Biochemist: This site on an exonuclease domain-containing protein from an unclassified Halomonas mixes greasy strands with scattered acids and arginines. How does a binder cover the hydrophobic surface while accommodating those charges?

The target sequence: MKGIRPRQRITQTDWAGYLARRADHAQDDMLARFFQARLPAPDTPIADVPMVALDMETTGLDERRHAIVSIGLVHFTLARIPLATRRYWVVKPPRPLEESSVAYHHITHSEVDHAPDLDLILETLLDELAGRLVVVHFRNIERPFLDAAVKARRGEGVLFPMIDTMSLE

The starting 76-residue minibinder: MEDVDLDDDRRLAMEWSLKTNPGVTKEELIAVFYVAFLAIRSISLKDPEDKKRFYEELLERLRSLKRSGVKFEIVR

The two are predicted to dock like this:
Amino acid sequence: MKGIRPRQRITQTDWAGYLARRADHAQDDMLARFFQARLPAPDTPIADVPMVALDMETTGLDERRHAIVSIGLVHFTLARIPLATRRYWVVKPPRPLEESSVAYHHITHSEVDHAPDLDLILETLLDELAGRLVVVHFRNIERPFLDAAVKARRGEGVLFPMIDTMSLE
Amino acid sequence: MEDVDLDDDRRLAMEWSLKTNPGVTKEELIAVFYVAFLAIRSISLKDPEDKKRFYEELLERLRSLKRSGVKFEIVR
């Protein structure tokens, strides 16, 4: 059963409204906490903005057919990267890996078979993202895959602004 | 069939980086982002030669940032 309808178009003003609505209406405590965390105001000097770089490996490019197999992140600002904040997880996809997938990601079938389901690390993952400006390389991977994976496990998804370095170049 | 306006995300990223910190160039911002991604990628590398190459690339990017006047550091 689909509990969340497609979202309206999201603009800069709509992100604030969207996040506020999700903070008010999320059914899952993890999601409510994530949406209640305040992002920096749009006029905050970027030197003062806490950021998190987020990188995923997937079994393909289509979030409807493919799955996340690893997630990495690190907190940073324009002035520093505290390496102790690095996190990295291999996660067990709902379908077995294809052999070519393993070769490309350098993640073995054994590592995947012994990895936790994504649901077990979601709370930590979202807590590490909350209140920070998320930076990704190619938003068309992280955004749809995370949204689909959370929706499948919690009944509602997660969308939020992302800086996309591919788009900046 | 989700109706998310992804062009607004691009505009938001540009507004945050350009409007809120006019003293930082786009190139400097991208360079800091790539250092952060290199830091992530170093966790998952298993081959010692790959780790060494990524570490050397990380150091070179840090030196380039320092030469351009950007004060940026990696904290262990």
């Amino acid at each position: 059963m689909k509990g969340i309808r497609p979202r309206q178009r999201i603009t800069q003003t709509d992100w604030a409204g969207y996040l506020a609505r999700r903070a008010d209406h999320a059914q899952d405590d993890m999601l409510a906490r994530f949406f209640q965390a305040r992002l920096p105001a749009p006029d905050t000097p970027i030197a003062d903005v806490p950021m998190v770089a987020l990188d995923m490996e997937t079994t393909g490019l289509d979030e409807r057919r493919h799955a996340i197999v690893s997630i990495g992140l690190v907190h940073f600002t324009l002035a520093r990267i505290p390496l102790a904040t690095r996190r990295y997880w291999v996660v067990k996809p709902p379908r077995p890996l294809e052999e070519s997938s393993v070769a490309y990601h350098h993640i073995t079938h054994s590592e995947v078979d012994h990895a936790p389901d994504l649901d077990l690390i979601l709370e930590t993952l979202l807590d590490e993202l909350a209140g920070r400006l998320v930076v990704v390389h190619f938003r068309n991977i992280e955004r749809p895959f995370l949204d689909a994976a959370v929706k499948a496990r919690r009944g509602e998804g997660v969308l939020f602004p992302m800086i996309d370095t591919m788009s900046l170049e | 069939m989700e109706d998310v306006d992804l062009d607004d995300d691009r505009r938001l990223a540009m507004e945050w980086s350009l409007k809120t910190n006019p003293g930082v160039t786009k190139e400097e911002l991208i360079a800091v982002f790539y250092v952060a991604f290199l830091a992530i990628r170093s966790i998952s590398l298993k081959d010692p030669e790959d780790k060494k190459r990524f570490y050397e690339e990380l150091l070179e990017r840090l030196r380039s940032l320092k030469r351009s006047g950007v004060k940026f550091e990696i904290v262990r």

Structural biologist: It lays its second helix across the target's sheet and pairs a short strand with the edge. All structures and binding changes here are computed from modelled interfaces, not measured.

Biochemist: Does Asp5Ser in the binder make the association less stable?

Structural biologist: No, predicted stability is about the same. The loop aspartate only grazes target Arg9, and serine rests against it more closely, to no evident benefit. The start remains the incumbent.

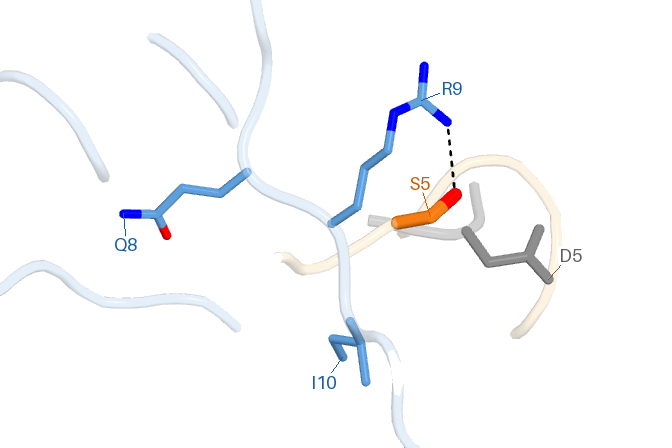
Asp5Ser near target Gln8, Arg9 and Ile10, with the old side chain gray, the new one orange and target residues blue. These views use one predicted model apiece and draw its polar contacts as dashes; some don't hold up in repeat predictions, and the text doesn't count them.

Biochemist: Does Thr20Arg + Ser44Lys + Ile74Val make a weaker binder?

Structural biologist: No, a stronger one in the model, and it becomes the incumbent. On the second helix, Lys44 keeps serine's contact with target Tyr88 and adds a salt bridge to Glu57. Arg20 gives up threonine's hydrogen bonds to the target backbone, retaining only contact with Asp43, while Val74 still meets target Leu83. The salt bridge plausibly helps, but no mutation is isolated.

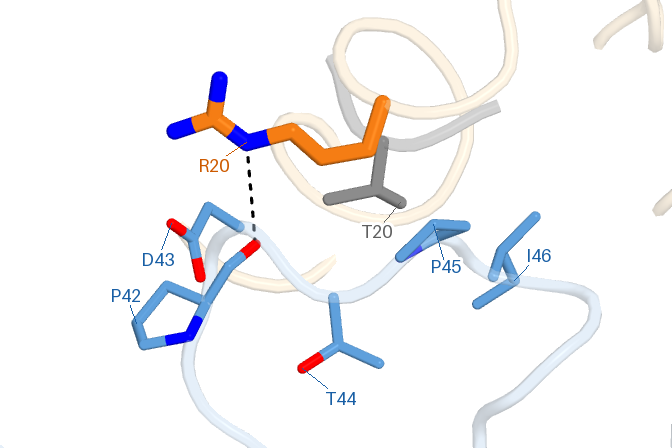
Thr20Arg beside the target stretch from Pro42 to Ile46.

Biochemist: If Phe33Leu were built, would it beat the incumbent?

Structural biologist: Probably not; it is predicted to fall short. From the second helix, phenylalanine touches target Met51, Phe76, Val135, Ile163, Thr165 and Leu168. Leucine keeps only Phe76, Val135 and Thr165, so it seems too small for this hydrophobic hollow.

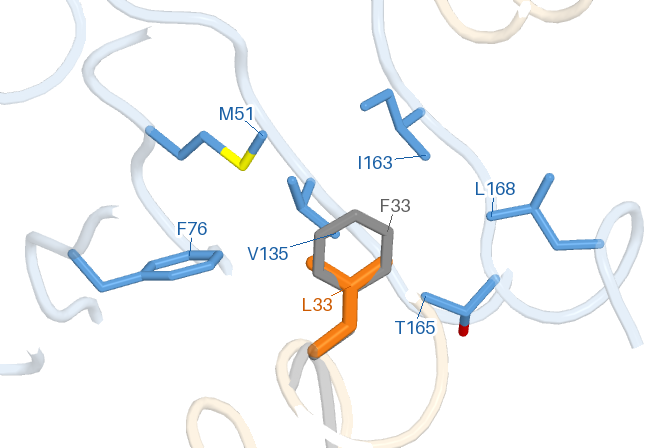
Phe33Leu among target Met51, Phe76, Val135, Ile163, Thr165 and Leu168.

Biochemist: Where does Ala36Gly + Ser42Ala land relative to the incumbent?

Structural biologist: Far below it, with no reliable binding arrangement predicted. In the incumbent, Ala36 sits against target Phe76 and Ser42 hydrogen-bonds to target Arg86. The mutations remove a methyl and a hydroxyl, and glycine may loosen the helix; either change could be responsible.

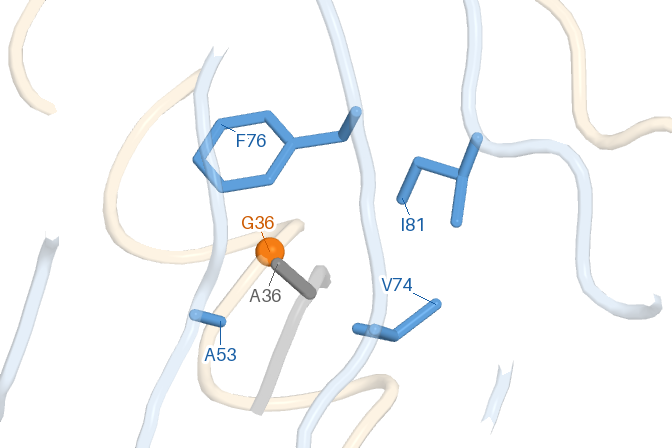
Ala36Gly near target Ala53, Val74, Phe76 and Ile81.

Biochemist: Is Lys44Phe + Lys71Leu an upgrade or a downgrade?

Structural biologist: A predicted downgrade. Phenylalanine still meets target Tyr88 but cannot pair with Glu57. Binder loop position 71 hardly reaches the target either way, making the lost salt bridge the likelier cause.

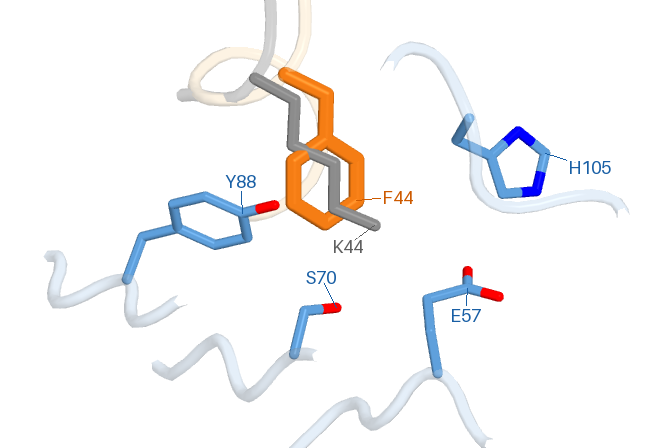
Lys44Phe near target Glu57 and Tyr88.

Biochemist: Does Asp9Glu + Phe37Leu + Ile43Tyr make the association less stable?

Structural biologist: Yes, less stable in the prediction. On the first helix, Glu9 loses aspartate's contacts, including a salt bridge to target Arg143. On the second, Leu37 loses phenylalanine's contact with target Val135, while Tyr43 adds a hydrogen bond to the backbone of target Arg86. This candidate alone cannot apportion the blame.

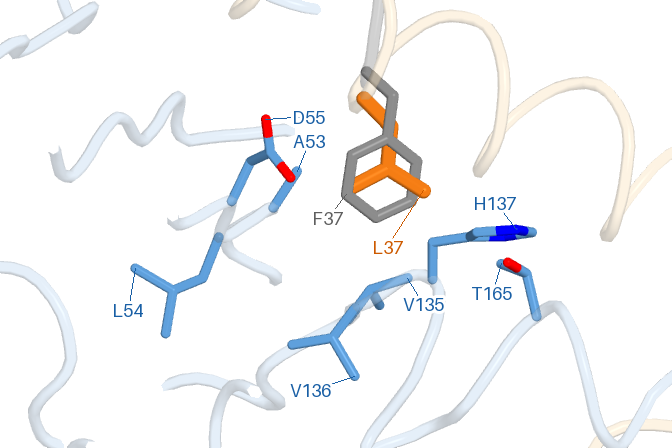
Phe37Leu near target Ala53, Val135, Val136 and His137.

Biochemist: Does Asp9Glu alone make a weaker binder?

Structural biologist: No, predicted binding is essentially unchanged. Here the longer acid bridges to target Arg139 as well as Arg143 and hydrogen-bonds to Trp15, yet gains nothing overall. That shifts suspicion for the previous loss toward the other mutations.

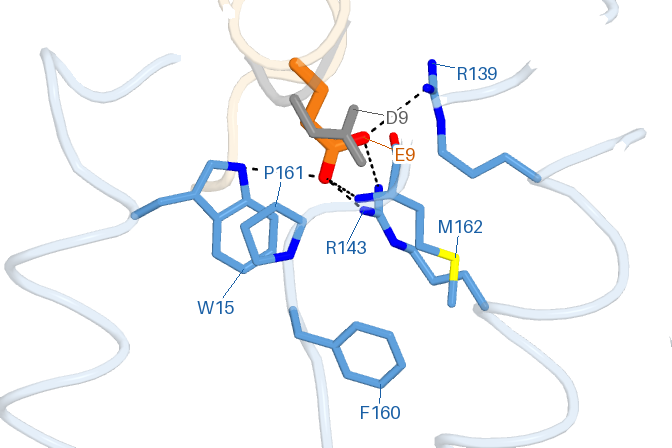
Asp9Glu near target Trp15, Arg139, Arg143 and Met162.

Biochemist: Would Glu2Lys beat the incumbent?

Structural biologist: Probably not; the model has them even. This terminal glutamate only brushes target Ile10 and lysine finds no lasting partner, so charge here seems unimportant.

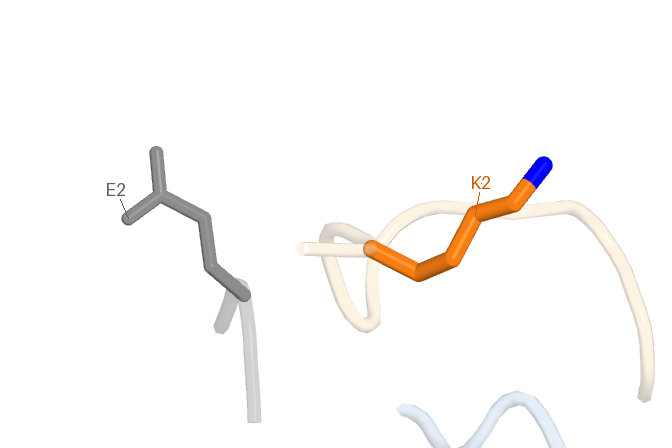
Glu2Lys, with the old binder laid onto the new pose and no target residue close enough to draw.

Biochemist: Where does Asp3Trp + Arg10Ser + Ile40Tyr land?

Structural biologist: Far below the incumbent; the model cannot place it confidently. Before mutation, Asp3 touches target Arg9, binder Arg10 has no stable partner, and Ile40 nestles against target Ala53, Asp55, Gly72, Leu73 and Val74. I suspect tyrosine overfills that snug spot, though the other mutations may contribute.

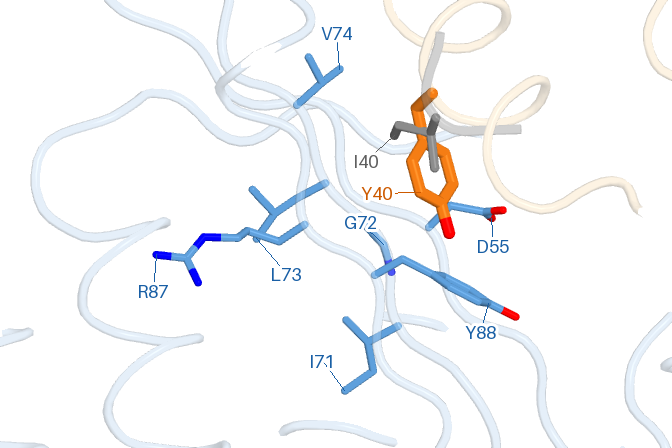
Ile40Tyr near target Asp55, Gly72, Leu73 and Val74.

Biochemist: Is Glu2Lys + Met14Arg an upgrade or a downgrade?

Structural biologist: Neither; a predicted sideways move. Lys2 merely skims target Glu63 and Pro144. On the first helix, Arg14 drops methionine's contact with target Leu168, apparently a dispensable one.

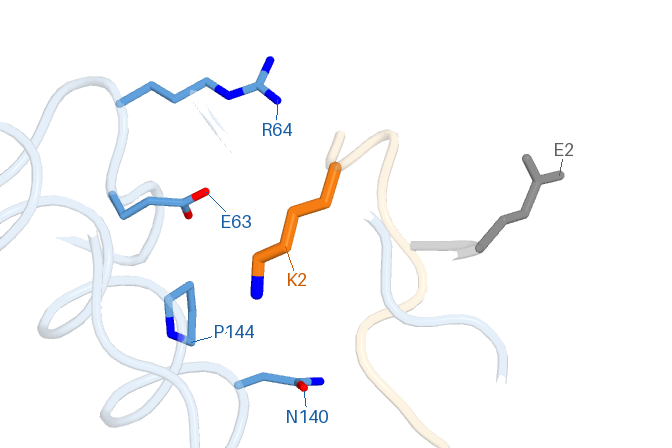
Glu2Lys near target Glu63 and Pro144, with the old binder laid onto the new pose.

Biochemist: Does Asp5Tyr + Ser17Leu + Ile40Leu make the association less stable?

Structural biologist: No, computed stability is similar. Tyr5 scarcely reaches the target. Leu17 makes fuller contact than serine, meeting target Ile46, Met51 and Leu133, while Leu40 keeps isoleucine's neighbors except Asp55. Position 40 appears to tolerate a similarly sized aliphatic residue, though gains and losses may cancel.

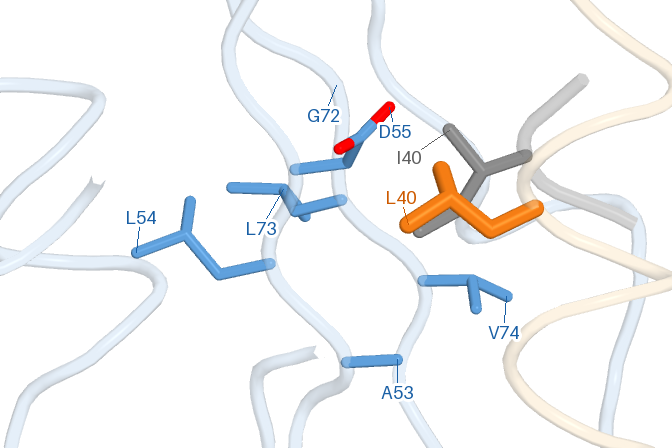
Ile40Leu near target Ala53, Asp55, Gly72, Leu73 and Val74.

Biochemist: Does Val32Ile + Phe72Leu make a weaker binder?

Structural biologist: No, it is predicted to be stronger, and it takes over as incumbent. Ile32 presents an extra carbon to valine's target partners, Phe76 and Leu78. Just before the binder's strand, Leu72 keeps target Ala79, Arg80 and Ile81 but releases Leu78. The pair may fit this target turn better together, though the contacts alone don't explain the gain.

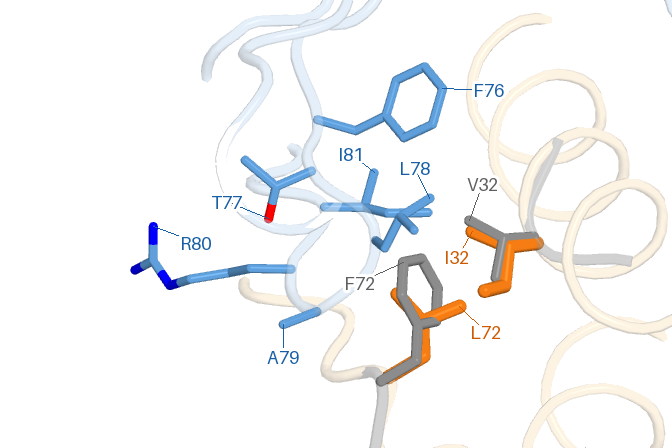
Phe72Leu and Val32Ile beside the target stretch from Phe76 to Ile81.

Biochemist: Would Met14Val beat the incumbent?

Structural biologist: Probably not; they are expected to tie. Methionine has no persistent contact in this incumbent, whereas valine touches target Ile163 and Leu168. Again, packing here seems to count for little.

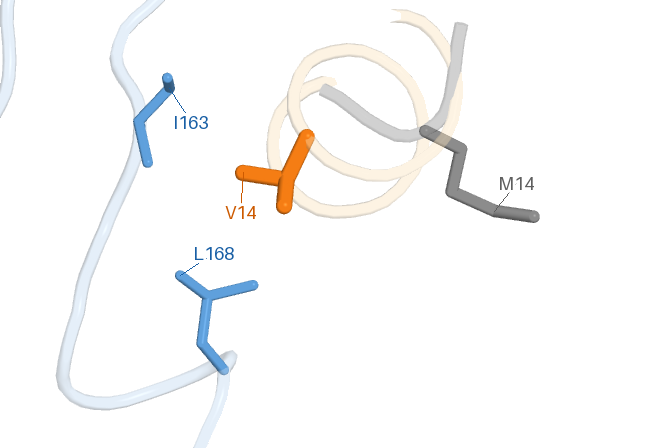
Met14Val near target Ile163 and Leu168, with the old binder laid onto the new pose.

Biochemist: Where does Ile43Tyr alone land?

Structural biologist: Above the incumbent in the predictions, and it is carried forward. Isoleucine touches target Arg86 and Tyr88; tyrosine also reaches Arg87, probably because its broad ring covers more of that strand. This hints that Phe37Leu was the liability in the earlier combination, although the background has since changed.

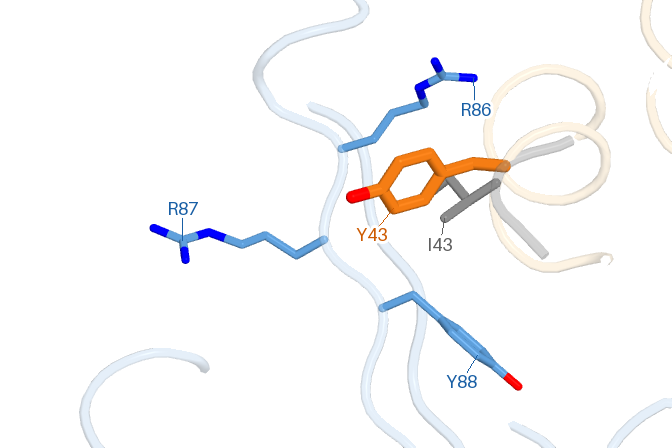
Ile43Tyr against target Arg86, Arg87 and Tyr88.

Biochemist: On this incumbent, is Asp9Glu an upgrade or a downgrade?

Structural biologist: Neither, by the model. Aspartate now only grazes target Trp15, and glutamate forms salt bridges with Arg139 and Arg143. Perhaps the cost of shedding water and ordering flexible side chains offsets the attraction.

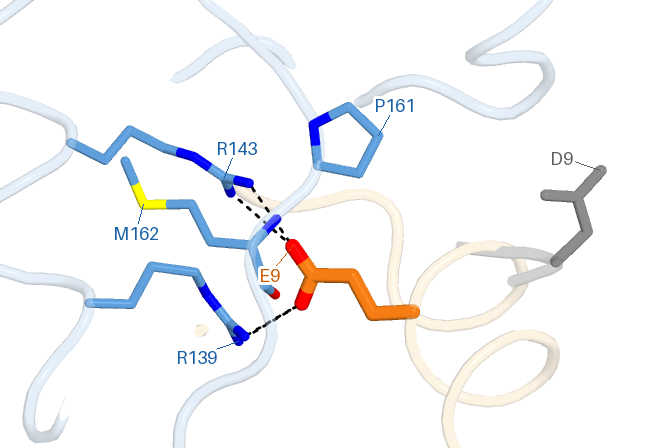
Asp9Glu near target Arg139 and Arg143, with the old binder laid onto the new pose.

Biochemist: Does Ile32Leu + Tyr34Gln + Phe37Ile make the association less stable?

Structural biologist: Yes, much less stable in the model. Leu32 keeps the same partners, and Gln34 gains a hydrogen bond to target Glu169. But Ile37 loses target Ala53, Asp55 and Val135, and binder Ser42 loses its hydrogen bond to target Arg86. Both candidates lacking the ring at 37 fare worse, which implicates it without isolating it.

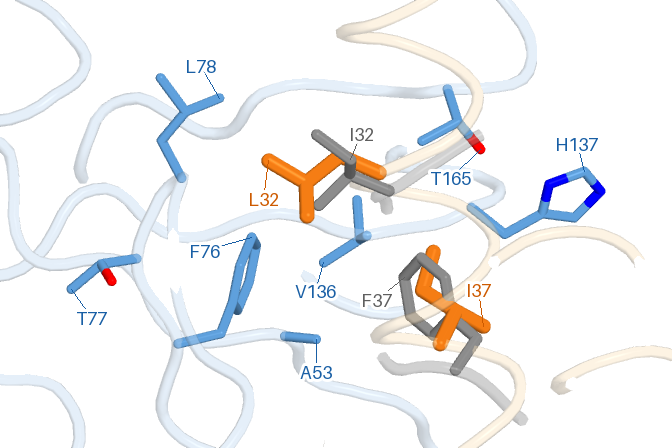
Phe37Ile and Ile32Leu near target Ala53, Phe76, Leu78, Val136 and His137.

Biochemist: Does Arg10Ile + Ile32Val + Leu72Met make a weaker binder?

Structural biologist: No, predicted binding is about equal. Ile10 picks up target Ile163, and Val32 retains Phe76 and Leu78. Met72 trades target Arg80 for Phe76 and Leu78, possibly compensating for the smaller valine. The incumbent stays.

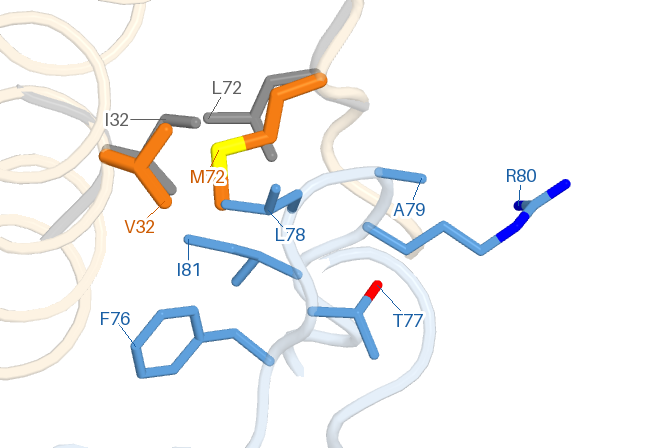
Leu72Met and Ile32Val beside the target stretch from Phe76 to Ile81.

Biochemist: Which design is best overall?

Structural biologist: The one carrying Thr20Arg + Val32Ile + Ile43Tyr + Ser44Lys + Phe72Leu + Ile74Val. It is predicted to bind far better than the start, with a confidently modelled interface.

Its sequence: MEDVDLDDDRRLAMEWSLKRNPGVTKEELIAIFYVAFLAIRSYKLKDPEDKKRFYEELLERLRSLKRSGVKLEVVR

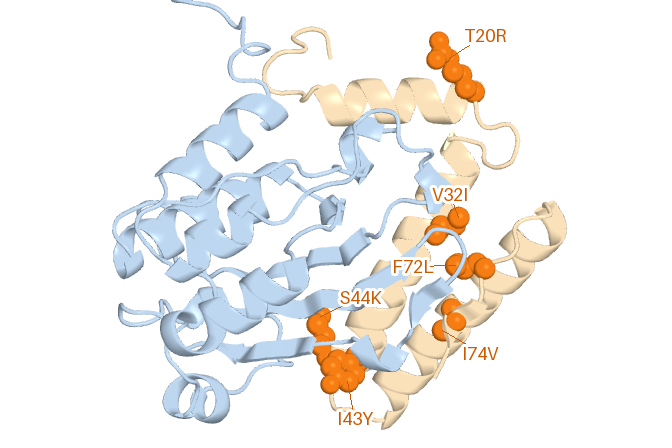
The final complex, with the target pale blue, the binder pale orange and side chains that differ from the start as orange spheres.

Biochemist: So what does this target want from a binder?

Structural biologist: The predictions favor a closely fitted second helix: phenylalanines at binder positions 33 and 37 over the hydrophobic patch around target Val135, a medium aliphatic residue at 40, tyrosine at 43 along target Arg86 to Tyr88, and lysine at 44 pairing with target Asp55 and Glu57. They also favor Ile32 with Leu72 at the target's turn, beside the backbone pairing from binder residues 73 and 75.

Avoid shrinking those phenylalanines or losing the charge at 44. Be wary of a bulky ring at 40, and of trimming Ala36 and Ser42 together. Much of this evidence comes from combined mutations. Extra contacts from the binder's amino terminus and first helix bring little predicted benefit, even when they are salt bridges.